Designing an antibody Fv against a DUF2922 protein

The target is the DUF2922 domain-containing protein of Schwartzia succinivorans.

Target sequence: MTDTLKMTFNLEDGKTTSISLASPKESITAEEVKPVMENIITKEAILVKGQKAVSIKDAVVRTVEEHKLF

Starting heavy (HC) and light (LC) variable domains, each numbered sequentially: VH: EVQLVESGGGLVKPGGSLKLSCAASGFSFRLALISWVRQSPEKRLEWVAEVLEFVNIKYYPDTLTGRFTISRDNAKNTLYLEMTSLRSEDTAMYYCASEYLGIEYWGQGTLVTVSA VL: DIVMTQSPSSLAVSVGEKVTMSCRSSQSLNGSKNLRAKLAWFQQKPGQSPKMLIYWVKSRASGVPDRFTGSGSGTDFTLTISSVQAEDLAVYYCKQDKRLITFGGGTKLEIK

Computed backbone of the complex, before any changes:
């Protein structure tokens, strides 16, 4: 079972970008993730083709479970 | 319960080096924004290093770049500050601070004295 | 670097009085859309490490009494203590974290 936190931001030009964190922890909550995303915006830590992240769009945890058949 | 415990301070001569440690517990270390802040004998607070773990970006004041290095060991929940080329003006109480869930917690500090 | 200037540098008040202290930044701290300035207030009692009181201008940290209130925007920020208690004897620091962290010089609160 593999969990990935995907954090999506709106950019200055209206486009979006995402940052993924593999295996962040079991049962990660919105309360834990929102401050992370707010800090990424405030610190201007993301720059995509000269565009800064300016707001939160969403955050999801994608869980992938694989069962080997052979 | 959030706990931060600094260690590794002491007396060192000018030009010397020290490596400080901050042992953390009681929160998800990988989701925290963690920093080192120092307080001079005159009680001035100055940030000296910060790491945004989730994007692995490190920040330093321009005046300290090249002399101080922040690093972390996620397996041990420990933050480090390596200080080189120490000067008398680096004498201070060094605090580890962690922002988790929007709230910032501080350790008790470790004293660094730089004196001939 | 963003310079943070606190005023007054010290003040003395009686228990029950209202206290207001100021923190001003050399540049606007307004954040991106839908975010307040990342501006915090810390309390440092004698012999202790700093403790966060207020974050994001006006959000109260856990366990901080209602008498502590933060306000402001842009370059001007205020910490107010509505009715000072004896245990509020401390130095109060503001901190900004727009990109690089800087602190104010502190306001020392004494109780008459």
């Amino acid at each position: 079972m593999t969990d990935t936190l995907k954090m999506t931001f709106n950019l200055e030009d209206g486009k979006t970008t995402s940052i993924s964190l593999a295996s962040p922890k079991e049962s990660i909550t919105a309360e834990e993730v929102k401050p992370v995303m707010e800090n990424i915006i405030t610190k201007e830590a993301i720059l995509v083709k000269g565009q800064k992240a300016v707001s939160i769009k969403d955050a999801v945890v994608r869980t992938v479970e694989e069962h080997k058949l052979f | 319960e959030v706990q931060l415990v600094e260690s590794g301070g002491g007396l060192v001569k000018p030009g010397g080096s020290l490596k400080l440690s901050c042992a953390a517990s009681g929160f998800s270390f990988r989701l925290a924004l963690i920093s080192w802040v120092r307080q001079s004998p005159e009680k001035r607070l100055e940030w000296v290093a910060e790491v945004l773990e989730f994007v692995n970006i490190k920040y330093y004041p321009d005046t300290l770049t090249g002399r101080f290095t922040i690093s972390r060991d996620n397996a041990k929940n420990t933050l480090y500050l390596e200080m080189t080329s120490l000067r008398s003006e680096d004498t201070a109480m060094y605090y580890c601070a962690s922002e988790y869930l929007g709230i910032e917690y501080w350790g008790q500090g470790t004293l660094v004295t730089v004196s001939a | 670097d963003i310079v943070m200037t606190q005023s007054p540098s010290s003040l003395a008040v009686s228990v029950g009085e209202k206290v207001t202290m100021s923190c001003r930044s050399s540049q606007s701290l307004n954040g991106s859309k839908n975010l307040r300035a990342k501006l915090a207030w810390f309390q440092q009692k004698p012999g202790q490490s700093p403790k966060m009181l207020i974050y994001w201008v006006k959000s109260r940290a856990s366990g901080v009494p209602d008498r502590f209130t933060g306000s402001g925007s842009g370059t001007d920020f205020t910490l107010t203590i509505s009715s000072v208690q004896a245990e509020d004897l401390a130095v109060y620091y503001c901190k900004q974290d727009k990109r690089l962290i800087t602190f104010g010089g502190g306001t020392k609160l004494e109780i008459k």

All structures and binding effects here are model predictions, and experiments might show otherwise.

1. Predicted binding with HC Phe54Gly and HC Tyr100Arg worsens relative to the starting design, our initial reference. HC Phe54 rests against helix residue Val36 of the target, whereas glycine only grazes target Leu21. HC Tyr100 hydrogen-bonds to target Glu32, but arginine finds no stable partner despite its complementary charge. Either loss could account for the decline.

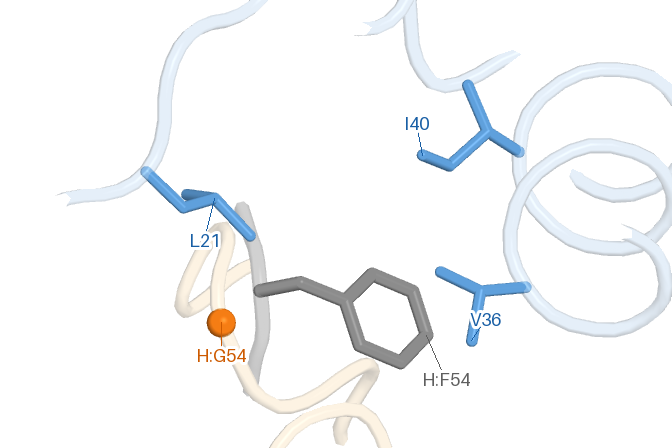
HC Phe54Gly beside target Leu21, Val36 and Ile40, with the old side chain gray, the new one orange and target residues blue. Only one of the repeated predictions is pictured each time, with dashes for its possible hydrogen bonds; the description keeps to bonds found in a majority of the models.

2. For HC Tyr59Ile, LC Ser32Asn and LC Leu35Ile, predicted affinity is essentially unaltered. Both isoleucines keep their predecessors' partners: target Lys43 for HC 59, and target Glu38 and Ile41 for LC 35. LC Asn32 gives up the serine's contact with target Val54, which therefore looks dispensable. The reference stays.

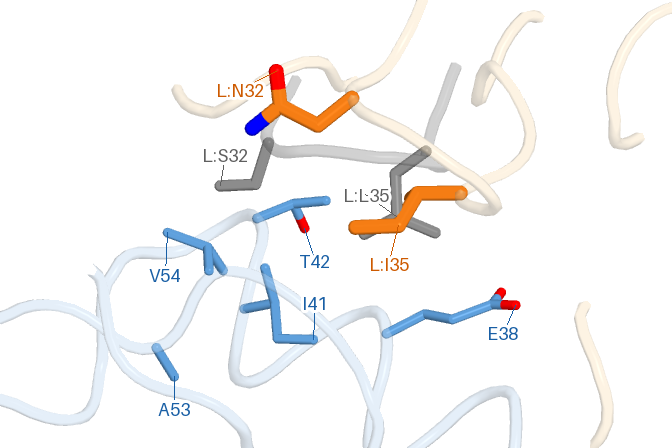
LC Leu35Ile and LC Ser32Asn with target Glu38, Ile41, Thr42 and Val54.

3. Engineered into the reference, HC Glu50Asn and LC Lys38Leu are predicted to loosen binding greatly. HC Glu50 forms a salt bridge with target Lys43, while LC Lys38 hydrogen-bonds to target Asn39 and lies against target Thr42. The candidate removes both charges and cannot be placed reliably on the target, so we have no new contacts to interpret.

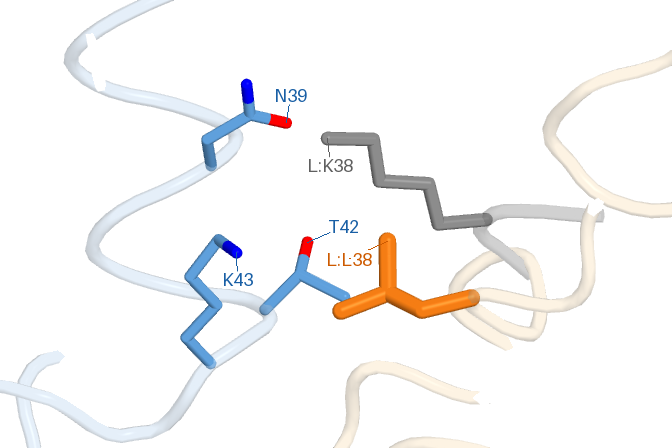
LC Lys38Leu with target Asn39, Thr42 and Lys43.

4. Modelled binding with HC Ser28Asn and HC Phe54Val improves. HC 28, in CDR-H1, merely trades a faint contact with target Lys25 for one with target Glu32. In CDR-H2, HC Val54 keeps the phenylalanine's contact with target Val36 and adds target Ile40. A compact branched side chain may suit this hydrophobic helix face, although the two substitutions are not separated. This candidate becomes the reference.

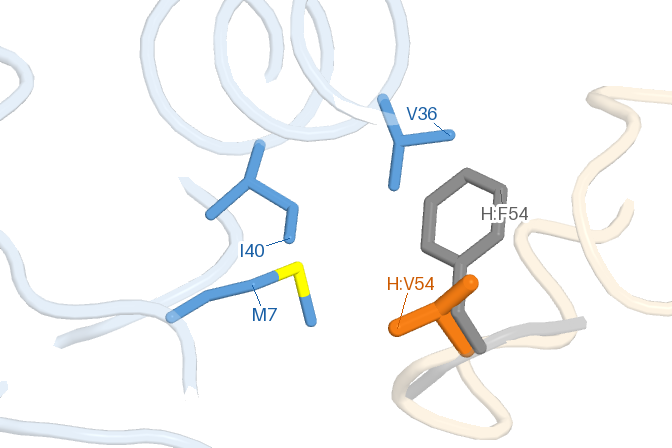
HC Phe54Val with target Met7, Val36 and Ile40.

5. With HC Asn28Gly and LC Lys38Glu, computed affinity is severely compromised. The glycine loses only a marginal contact with target Glu32. The charge reversal at LC 38 removes the hydrogen bond to target Asn39 and barely maintains contact with target Thr42. Lysine can donate a hydrogen bond where glutamate cannot, making this the likelier cause.

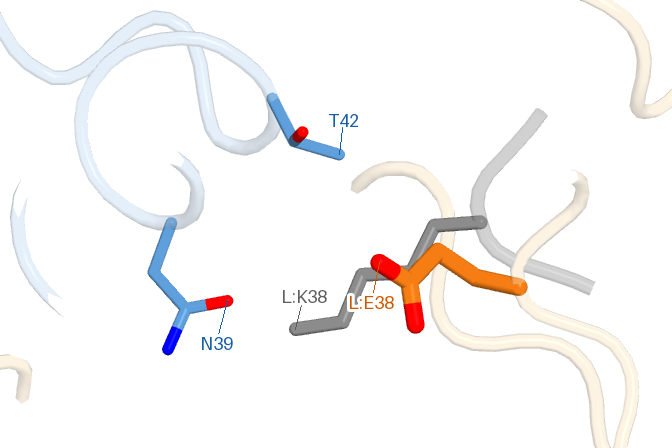
LC Lys38Glu with target Asn39 and Thr42.

6. Introducing HC Arg30Val and LC Ile101Gln preserves predicted binding. Valine still sits against target Leu21 but cannot reproduce the arginine's hydrogen bond to the backbone of target Ala22. LC Gln101 drops a faint contact with target Lys43. Neither lost interaction appears essential, and the reference is retained.

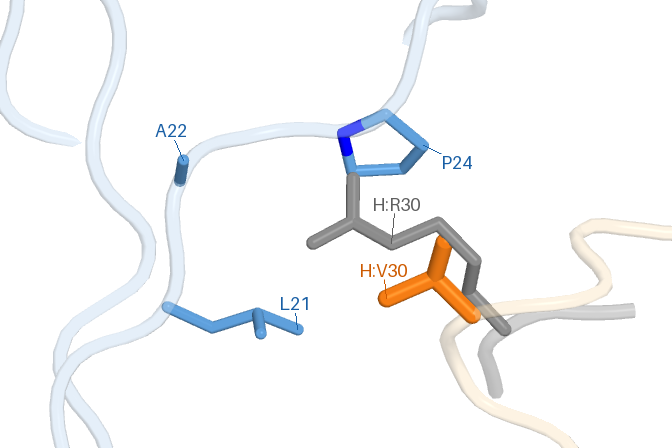
HC Arg30Val with target Leu21, Ala22 and Pro24.

7. Binding with HC Leu101Ala, HC Gly102Asn and LC Val57Ala is predicted to improve. In CDR-H3, HC Leu101 lies against target Glu31 and Glu32, which alanine only brushes. HC Asn102 settles onto target Pro35, which glycine hardly reaches. LC 57 has no stable target contact in either form. Withdrawing a greasy side chain from two acids while covering the proline may help, but credit belongs to the set. All three carry forward into the new reference.

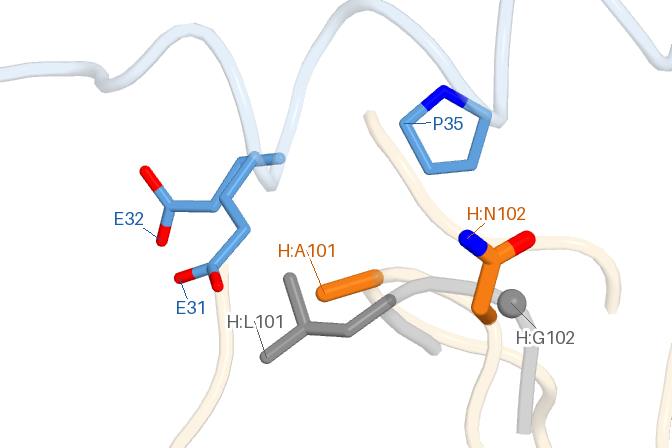
HC Leu101Ala and HC Gly102Asn with target Glu31, Glu32 and Pro35.

8. Expected affinity for HC Glu53Pro and HC Ile57Lys is about unchanged. Proline meets target Val36, where the glutamate has no steady partner, and lysine keeps the isoleucine's contact with target Ala45. Meanwhile HC Val54 leaves target Val36 and Ile40, so contacts seem mainly to be redistributed. Neither substitution is kept from this candidate.

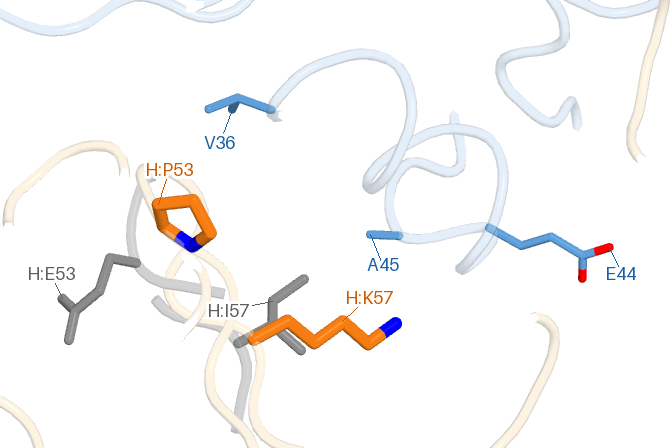
HC Ile57Lys and HC Glu53Pro with target Val36, Glu44 and Ala45.

9. Built into the reference, HC Arg30Asp and HC Glu53Pro tighten predicted binding. HC Pro53 again takes over target Val36 from HC Val54. Aspartate has less contact with target Leu21 than arginine does, but just reaches target Lys25, a favorable charge partner. Nearby, HC Asn28, HC Leu31 and HC Leu33 gain contacts with target Lys25, Glu32 and Asn39, respectively. Comparison with candidate 8 suggests that the aspartate helps, or that HC Lys57 masks a benefit of proline there. This pair defines the new reference.

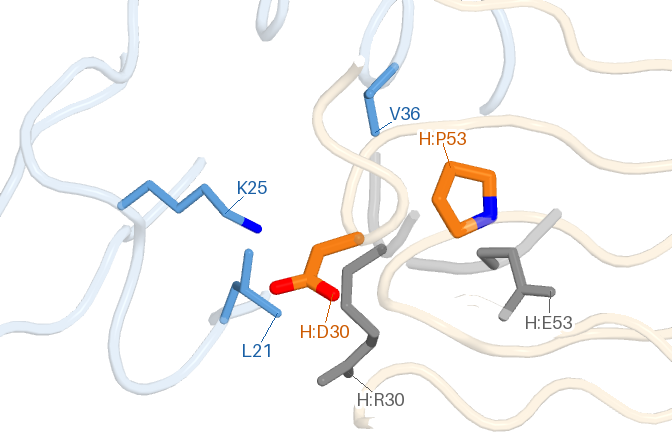
HC Arg30Asp and HC Glu53Pro with target Leu21, Lys25 and Val36.

10. Computed binding with HC Asn28Lys and HC Tyr100Glu worsens. HC 28 moves from target Lys25 to a salt bridge with target Glu32 and a hydrogen bond to the backbone of target Ser27. However, HC Glu100 replaces the tyrosine's packing and hydrogen bond with a negative charge beside that same Glu32. Losing the ring and adding repulsion plausibly outweigh the new bonds.

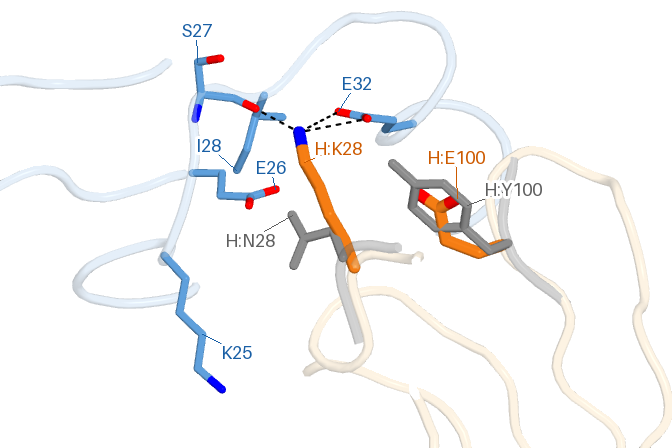
HC Asn28Lys and HC Tyr100Glu with target Lys25, Glu26, Ser27 and Glu32.

11. For HC Leu33Thr and LC Leu35Gly, modelled affinity stays level. Threonine turns the leucine's packing against target Asn39 into a hydrogen bond, while HC Glu99 loses its own bond to that residue. Glycine abandons the contacts of LC Leu35 with target Glu38 and Ile41, suggesting that this part of CDR-L1 contributes little. The reference stands.

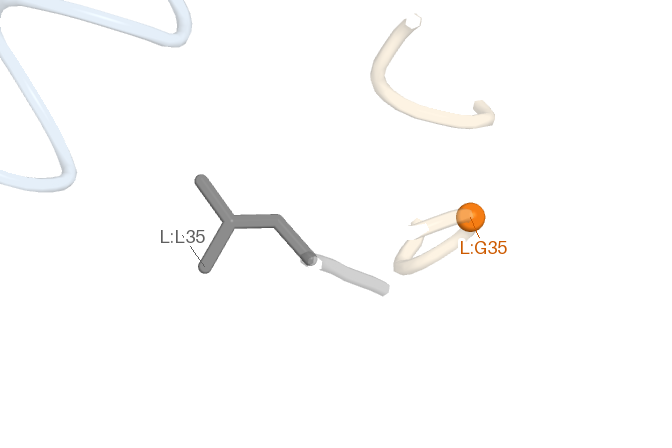
LC Leu35Gly, with the old binder laid onto the new pose and no target residue near enough to draw.

12. Placed in the reference, HC Leu31Arg and LC Arg99Gln are expected to loosen binding sharply. HC Leu31 nestles among target Leu21, Ile28, Glu32 and Val36, a largely hydrophobic site, while LC Arg99 has no steady target contact by this stage. The candidate yields no trustworthy pose. Forcing a long, charged side chain into the leucine's site is the more plausible cause.

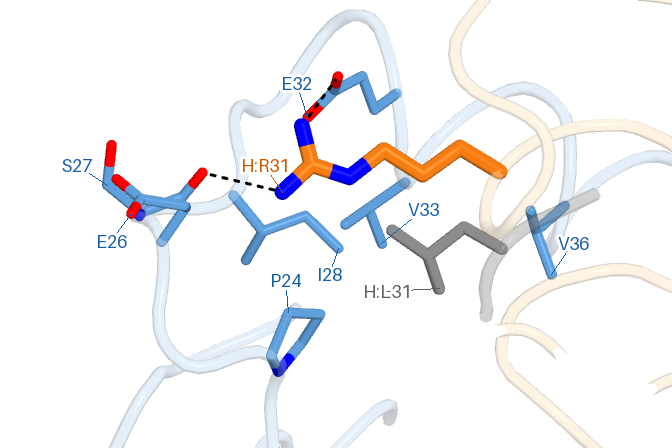
HC Leu31Arg with target residues including Ile28, Glu32, Val33 and Val36.

13. Predicted binding with HC Val55Arg and HC Tyr100Asp worsens greatly. Arginine keeps the valine's contact with strand residue Ile19 of the target, but brings charge to a nonpolar surface. Aspartate loses the tyrosine's interactions and, like glutamate earlier, puts a like charge near target Glu32. HC Leu31 and HC Pro53 also leave target Val36, so the disturbance extends beyond the substituted sites.

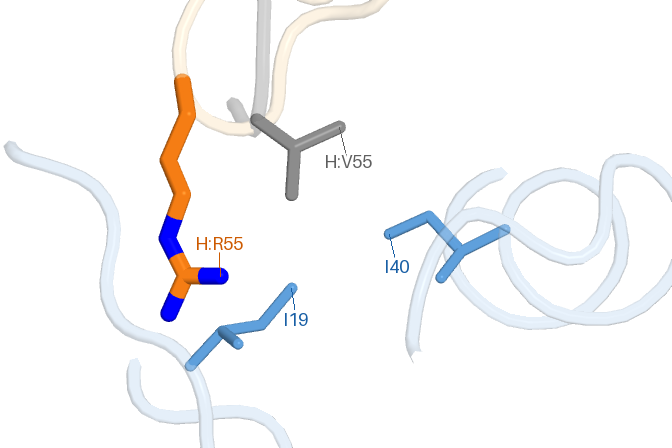
HC Val55Arg with target Ile19 and Ile40.

14. With HC Val55Met and LC Lys38Thr, expected affinity is compromised. Methionine reaches beyond target Ile19 to Ile40, Ala45 and Ile46. The short threonine loses the lysine's hydrogen bond to target Asn39, and LC Leu35 and LC Trp56 also disengage from the helix. Every candidate replacing LC Lys38 declines, which points to that loss, though methionine's own effect remains unknown.

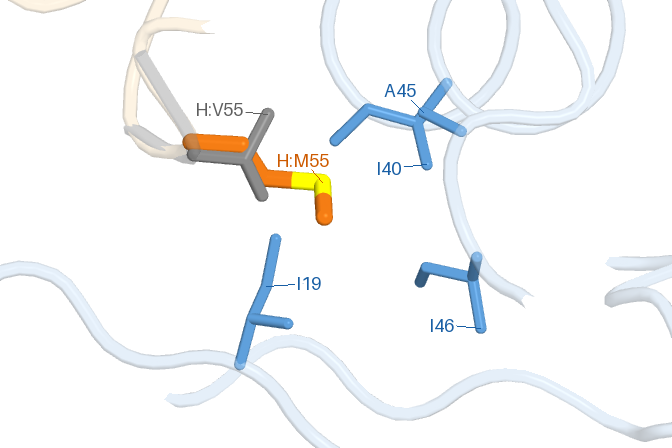
HC Val55Met with target Ile19, Ile40, Ala45 and Ile46.

15. Engineered into the reference, HC Val55Thr and HC Tyr59Ile loosen modelled binding. Threonine resembles valine in shape but swaps a methyl for a hydroxyl, and it only skims target Ile19 and Ile40. HC Ile59 scarcely reaches target Lys43, against which the tyrosine rests. Since candidate 2 tolerates this isoleucine, the added polarity at HC 55 is suspect, although the reference has changed since then.

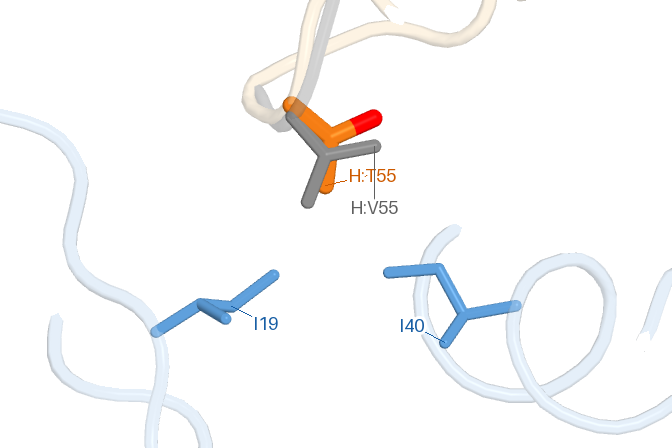
HC Val55Thr with target Ile19 and Ile40.

16. Computed binding with HC Asn28Asp, HC Tyr100Phe and LC Leu35Ser holds. Aspartate keeps contact with target Lys25, though its charge lies near target Glu32. Serine, like glycine before it, releases target Glu38 and Ile41. Phenylalanine still covers target Glu32 without the tyrosine's hydrogen bond. Set against the charged replacements at HC 100, this suggests that the ring matters more than the hydroxyl. The reference is unchanged.

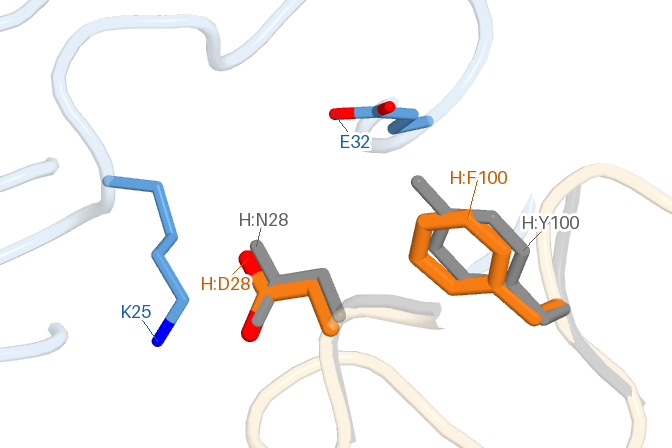
HC Asn28Asp and HC Tyr100Phe with target Lys25 and Glu32.

17. For HC Glu50Trp and HC Asn102Pro, predicted affinity is heavily compromised. Proline retains the asparagine's contact with target Pro35, though it may constrain CDR-H3. Tryptophan lies against target Lys43 but cannot replace the glutamate's salt bridge, and the bridge from LC Asp97 to that lysine also disappears. As in candidate 3, losing the acid at HC 50 is a likely contributor.

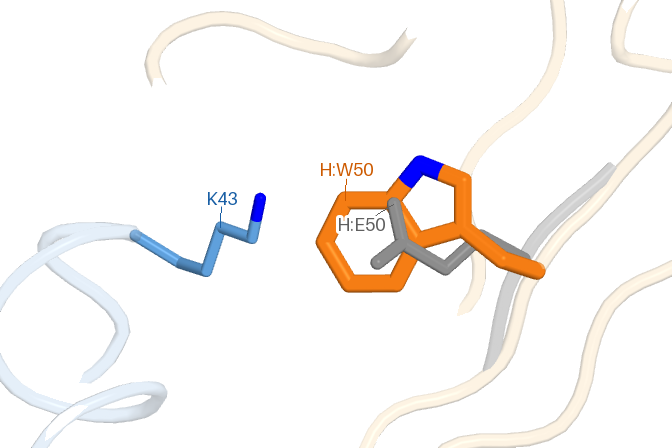
HC Glu50Trp with target Lys43.

Candidate 9 is the best design overall, with a confidently modelled interface and predicted binding far better than the start. It carries HC Ser28Asn, HC Arg30Asp, HC Glu53Pro, HC Phe54Val, HC Leu101Ala, HC Gly102Asn and LC Val57Ala.

Final sequences: VH: EVQLVESGGGLVKPGGSLKLSCAASGFNFDLALISWVRQSPEKRLEWVAEVLPVVNIKYYPDTLTGRFTISRDNAKNTLYLEMTSLRSEDTAMYYCASEYANIEYWGQGTLVTVSA VL: DIVMTQSPSSLAVSVGEKVTMSCRSSQSLNGSKNLRAKLAWFQQKPGQSPKMLIYWAKSRASGVPDRFTGSGSGTDFTLTISSVQAEDLAVYYCKQDKRLITFGGGTKLEIK

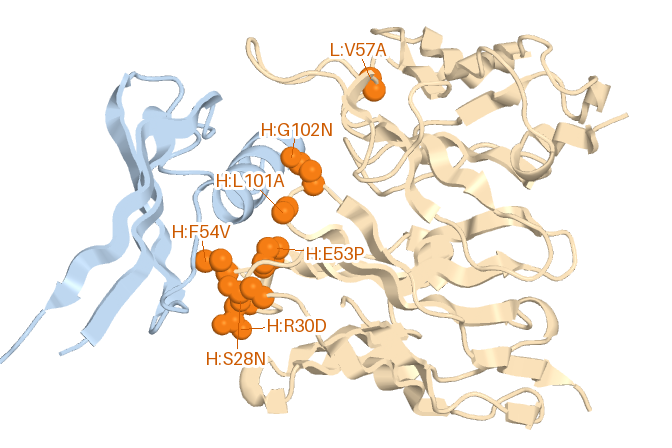
The whole final complex, with the target pale blue, the binder pale orange and side chains that differ from the start as orange spheres.

What does this target want? Because the substitutions come in groups, each preference is an inference. Along the helix, the predictions favor acids at HC 50 and LC 97 to pair with target Lys43, lysine at LC 38 to hydrogen-bond with target Asn39, and an aromatic ring at HC 100 over target Glu32.

On the adjoining hydrophobic surface, they favor leucine at HC 31 among target Leu21, Ile28 and Val36, proline at HC 53 on target Val36, and valines at HC 54 and HC 55 against target Ile19, with the former also reaching target Met7. HC Asp30 near target Lys25, HC Ala101 at target Glu31 and HC Asn102 on target Pro35 belong to favorable combinations, while LC 32 and LC 35 appear permissive.

The predictions argue against replacing HC Glu50 or LC Lys38, putting either charge at HC 100, stripping HC 54 to glycine, and introducing charged or polar side chains at HC 31 or HC 55. Extra contacts elsewhere do not appear to repay the loss of these core interactions.